Tuning a nanobody against Streptomyces NarL

The surface this nanobody covers on NarL, a transcriptional regulator from Streptomyces, centres on the end of a helix and the short loop leading from it into a strand. Small side chains leave the backbone accessible here, with charged residues around the edges. Every structure and every verdict on binding below comes from computation, and none from experiment.

The target sequence, possibly a single domain of the protein, is: MASLLVSASEEVALLDRPPYATSQPDGMPAPLDVAEPVRRGVRVRVRVAVDREGLSFQGRARGLGDLAVQGVQIRVGTDLPTKLITVDRRVTLLPTDAADPTASALVVSDSLLSNALVPLFEAVWERAVPIGSVTHDRITDEDRELLTMLASGLKDEAMARRLDIHVHTVRRRITRLMHALNAETRFQAGVQAALRGWLTV

The starting nanobody is: QVQLQESGGGLVQPGGSLRLSCAASGTDFSENTMGWYRQAPGKERELVASILYNGRTYYAESVEGRFTISRDNVKNTLYLQMNSLKPEDTAMYYCRDFDTNSWGQGTQVTVSS

Numbering runs sequentially along each chain, without an antibody numbering scheme. Edits are always to the binder, and each trial is built on and compared with the baseline, the best design so far.

The first trial, T33N in CDR1, is predicted to weaken binding greatly. The binder's Thr33 only grazes the target's Ala68, Val69 and Gly71, and with asparagine the model cannot place the nanobody confidently. Such light contact explains little, though a longer, more polar side chain may fit poorly beside these nonpolar residues.

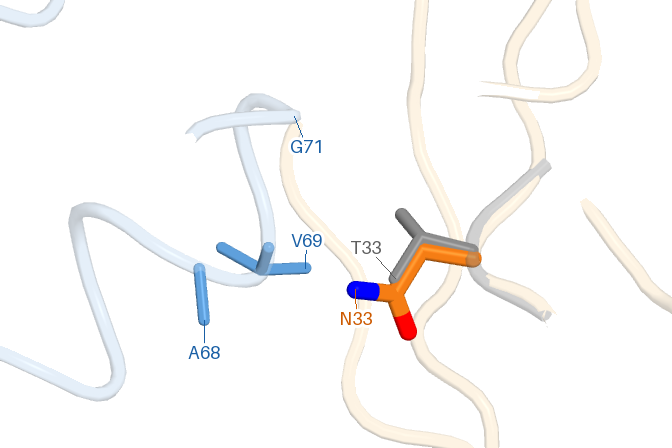
T33N beside the target's Ala68, Val69 and Gly71, with the old side chain in gray, the new one in orange and target residues in blue. Only one of the repeated predictions is pictured each time, with dashes for its possible hydrogen bonds; the text follows the consensus of the predictions, so the two can differ.

Y53R, in CDR2, scores far below the baseline. The binder's Tyr53 lies against the target's Gly132 and hydrogen-bonds to its backbone, while the arginine variant has no reliable pose. A flat ring can rest closely on glycine, and a flexible, charged chain is probably a poor substitute.

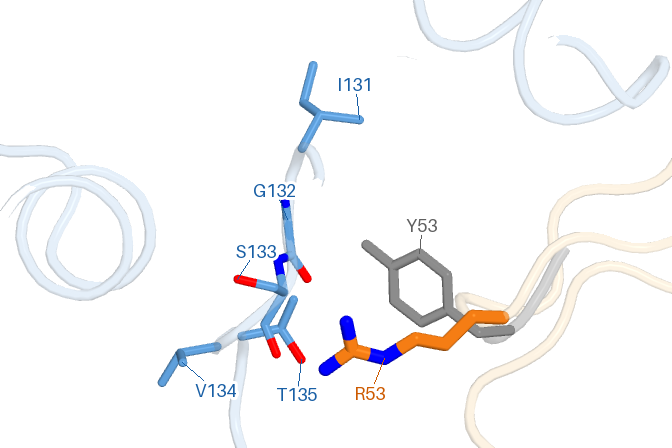
Y53R near the target's Ile131, Gly132, Ser133, Val134 and Thr135.

With F98E in CDR3, predicted affinity falls steeply. The binder's Phe98 packs against the target's Val38 and Gly71, and glutamate leaves the pose uncertain. Neither target residue can offset a negative charge, which may make it costly to bury one here.

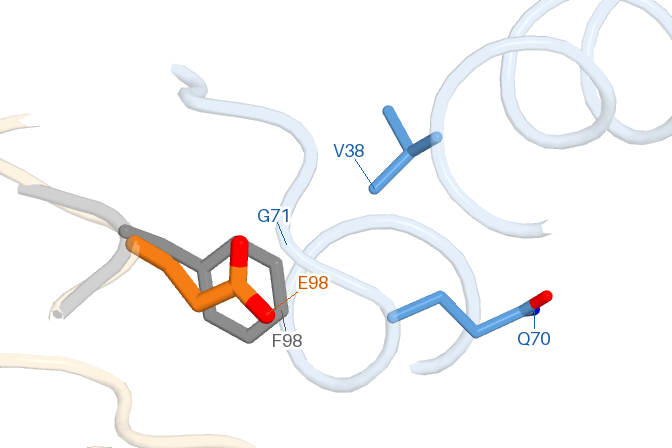
F98E with the target's Val38, Gln70 and Gly71.

S50I, in CDR2, underperforms badly in silico. The binder's Ser50 hydrogen-bonds to the backbone of the target's Val69. Isoleucine has no hydroxyl to make that bond and needs more room, either of which could explain why no convincing complex emerges.

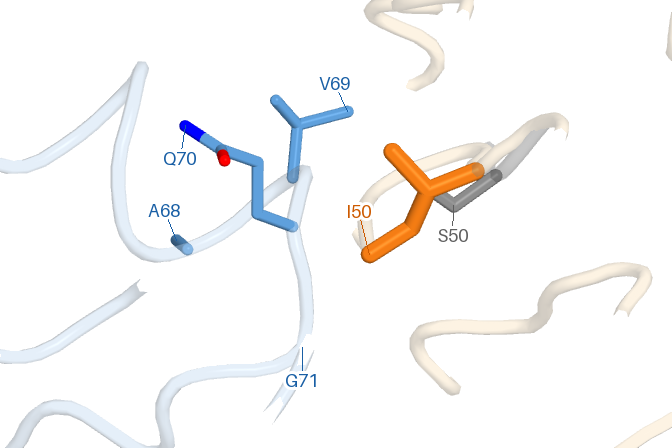
S50I beside the target's Ala68, Val69, Gln70 and Gly71.

L52T/D99G changes CDR2 and CDR3 together, and is far inferior by the score. In the baseline, the binder's Leu52 rests on the target's Ala68 and Val69, while the binder's Asp99 just brushes the target's Gln73. The variant has no dependable pose. Threonine offers less nonpolar surface and glycine can loosen a loop, but the two effects cannot be separated.

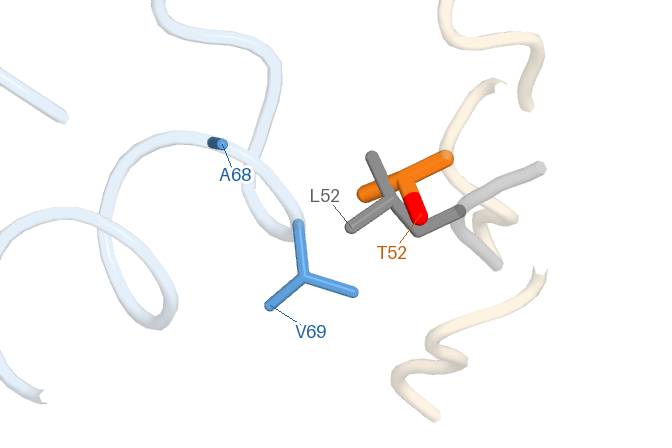
L52T next to the target's Ala68 and Val69.

F98Y is predicted to weaken binding by a wide margin. Tyrosine adds only a hydroxyl to the ring that meets the target's Val38 and Gly71, yet the model loses confidence in the complex. The site may have no room for a larger side chain, or no partner for a polar group so far out.

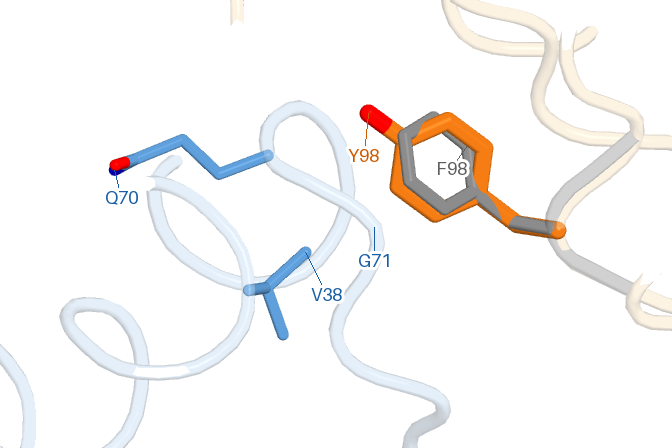
F98Y with the target's Val38, Gln70 and Gly71.

With F98T, predicted affinity rises sharply, and this design becomes the baseline. The binder's Thr98 gives up the target's Val38 but stays against Gly71, and its backbone now hydrogen-bonds to the target's Gln73. The pose shifts too. In the framework, the binder's Tyr37 and Arg45 move from the target's Gly41 to Val42, and Tyr37 loses its hydrogen bond to the target's Val38 backbone. The binder's Glu44 gains a salt bridge with the target's Arg43. A compact, uncharged side chain plausibly lets CDR3 settle against the strand in a way that phenylalanine, tyrosine and glutamate do not.

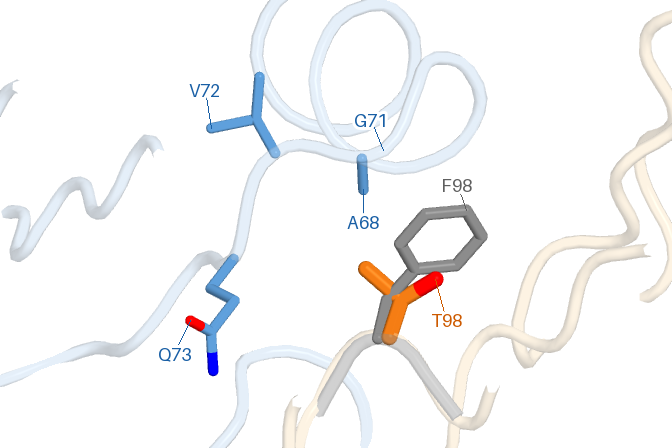
F98T among the target's Ala68, Gly71, Val72 and Gln73.

T33N/D99N scores well below this new baseline, and its placement is uncertain. Before the edits, the binder's Thr33 lightly touches the target's Ala68, while the binder's Asp99 rests on the target's Pro130 and bonds to Gln73 through its own backbone. T33N already fared poorly alone in the earlier design, so this says little about removing the charge at position 99.

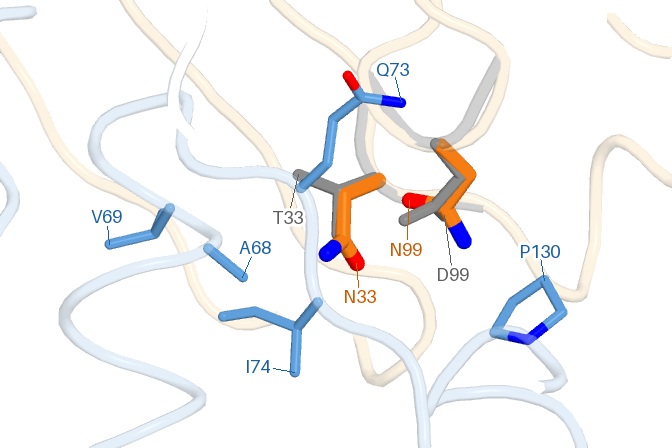
T33N/D99N with the target's Ala68, Val69, Gln73, Ile74 and Pro130.

T98Q is much inferior by the score. The binder's Gln98 keeps both of threonine's contacts, with the target's Gly71 and Gln73, and adds hydrogen bonds to the backbone of the target's Ala68 and Val72. The contacts do not explain the loss. Burying and immobilising a long polar side chain may cost more than its new bonds repay.

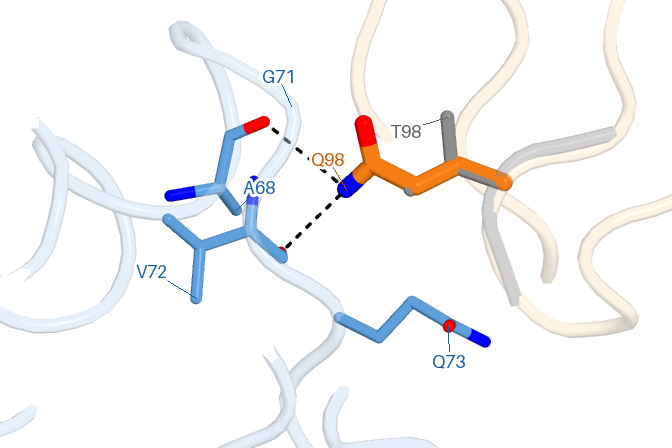
T98Q among the target's Ala68, Gly71, Val72 and Gln73.

Predicted affinity also falls a long way with D99T. The binder's Asp99 contacts the target's Gln73 and Pro130, and the threonine variant cannot be positioned with confidence. The bond to Gln73 uses backbone atoms that threonine also has, so aspartate's charge or its effect on loop shape may be what matters.

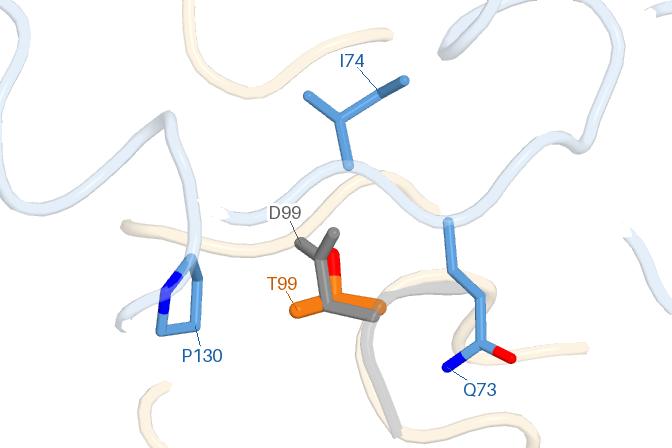
D99T near the target's Gln73, Ile74 and Pro130.

L52Q heavily underperforms the baseline in silico. The binder's Leu52 sits against the target's Gly65, whereas glutamine meets Val69 in a shifted pose, and the binder's Asn101 loses contact with the target's Arg45. This stretch of helix seems to prefer a sizeable nonpolar partner, a reading that also fits the earlier variant containing L52T.

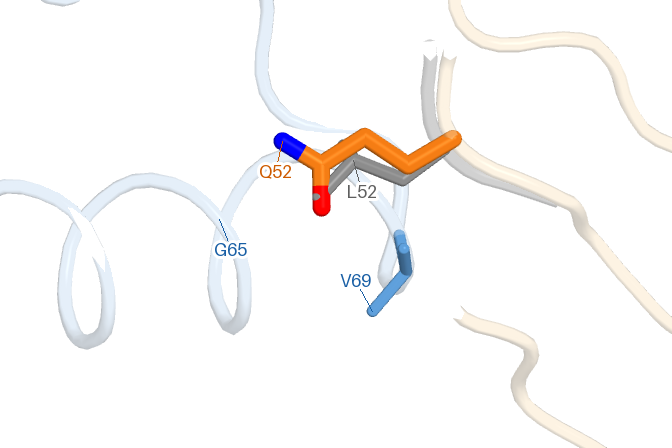
L52Q beside the target's Gly65 and Val69.

R56S/T100V, in CDR2 and CDR3, is predicted to weaken binding severely. The binder's Arg56 forms a salt bridge with the target's Asp66 and hydrogen-bonds to the backbone of the target's Arg62, despite the like charge there. The binder's Thr100 hardly reaches the target's Gln73. No trustworthy pose remains after the edits. Losing the salt bridge is a plausible cause, but neither edit is tested alone.

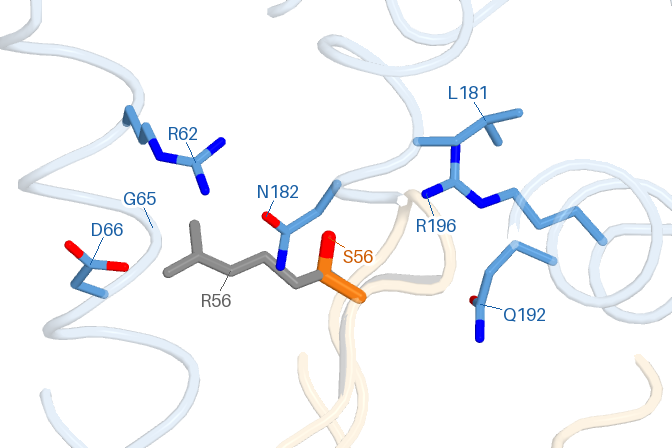
R56S with the target's Arg62, Gly65, Asp66, Leu181, Asn182, Gln192 and Arg196.

N54E/Y58L, both in CDR2, scores clearly above the baseline, and the pair is carried forward. The binder's position 54 has no persistent target contact as either asparagine or glutamate. The binder's Tyr58 touches the target's Val69, while Leu58 reaches both Val69 and Gln70. Leucine may fit the helix end more snugly, though the added charge could also contribute, so the credit belongs to the pair.

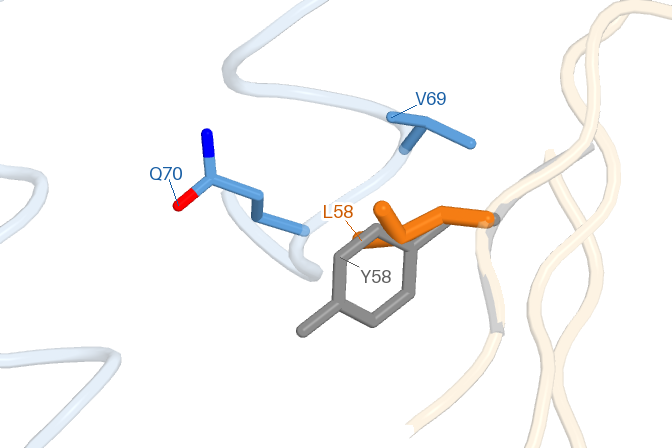
Y58L against the target's Val69 and Gln70.

With I51T in CDR2, predicted affinity drops markedly and the pose becomes doubtful. The binder's Ile51 has only a glancing contact with the target's Val69, too little to explain this. The residue usually points into a nanobody's core, so a polar replacement may unsettle its contacting neighbours.

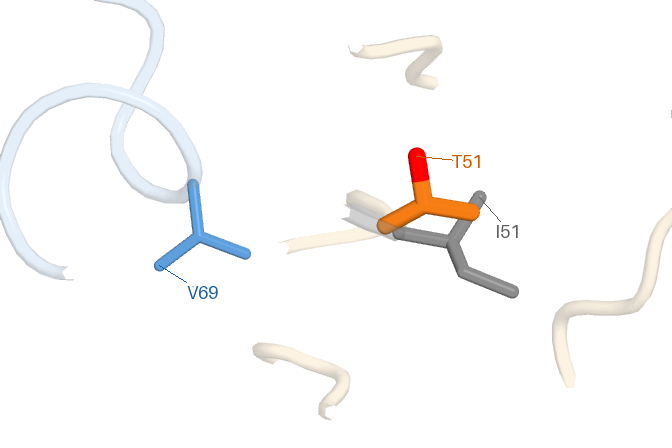
I51T near the target's Val69.

T33S scores far below the baseline. Where the binder's Thr33 skims the target's Ala68 and Val69, serine hydrogen-bonds to the Ala68 backbone. The binder's Tyr53 and Arg56 also gain contacts, with the target's His136 and Gly65 respectively. These gains leave the loss unexplained. Since asparagine also fares poorly, threonine's branched shape and methyl group may help hold the local structure.

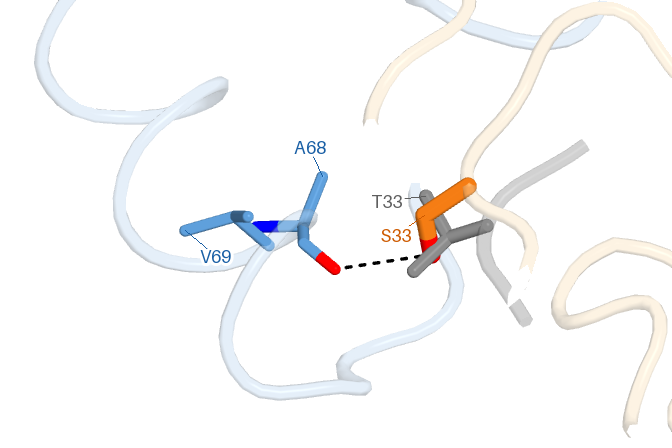
T33S beside the target's Ala68 and Val69.

The best design overall is F98T/N54E/Y58L, which has a confidently modelled interface and far outperforms the starting nanobody in silico.

Its sequence is: QVQLQESGGGLVQPGGSLRLSCAASGTDFSENTMGWYRQAPGKERELVASILYEGRTLYAESVEGRFTISRDNVKNTLYLQMNSLKPEDTAMYYCRDTDTNSWGQGTQVTVSS

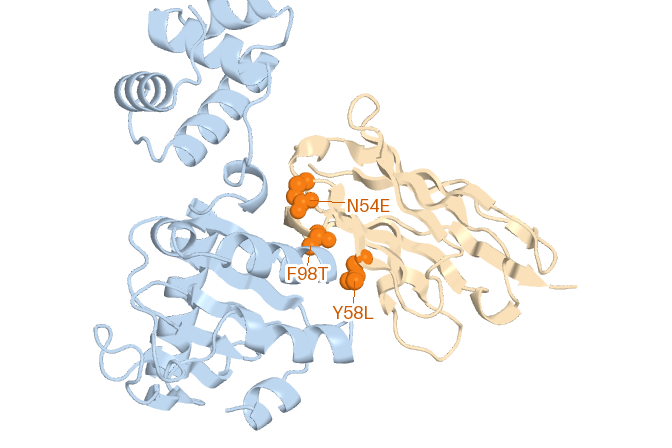
The whole final complex, with the target in pale blue, the binder in pale orange and the side chains that differ from the start as orange spheres.

The predictions favor a close fit along the target from Gly65 to Gln73. On the binder, that means a small hydroxyl-bearing residue at 50 for the target's Val69 backbone, leucine at 52 against the helix, and leucine at 58, supported only in combination with Glu54. In CDR3 they favor compact threonine at 98 over the target's Gly71 and aspartate at 99, both reaching the target's Gln73 through their backbones.

Around that centre, the model favors the binder's Tyr53 on the target's Ile131 and Gly132, and probably the binder's Arg56 opposite the target's Asp66. The final model also pairs the binder's Glu31 with the target's Arg176 and gathers the binder's Tyr37, Arg45 and Trp103 around the target's Val42, though no trial edits these positions. The predictions argue against bulk at binder position 50, long or aromatic side chains at 98, polar residues at 51 and 52, and replacing Thr33 merely because it seems to touch so little. Extra hydrogen bonds alone are no guarantee of stronger predicted binding on this surface.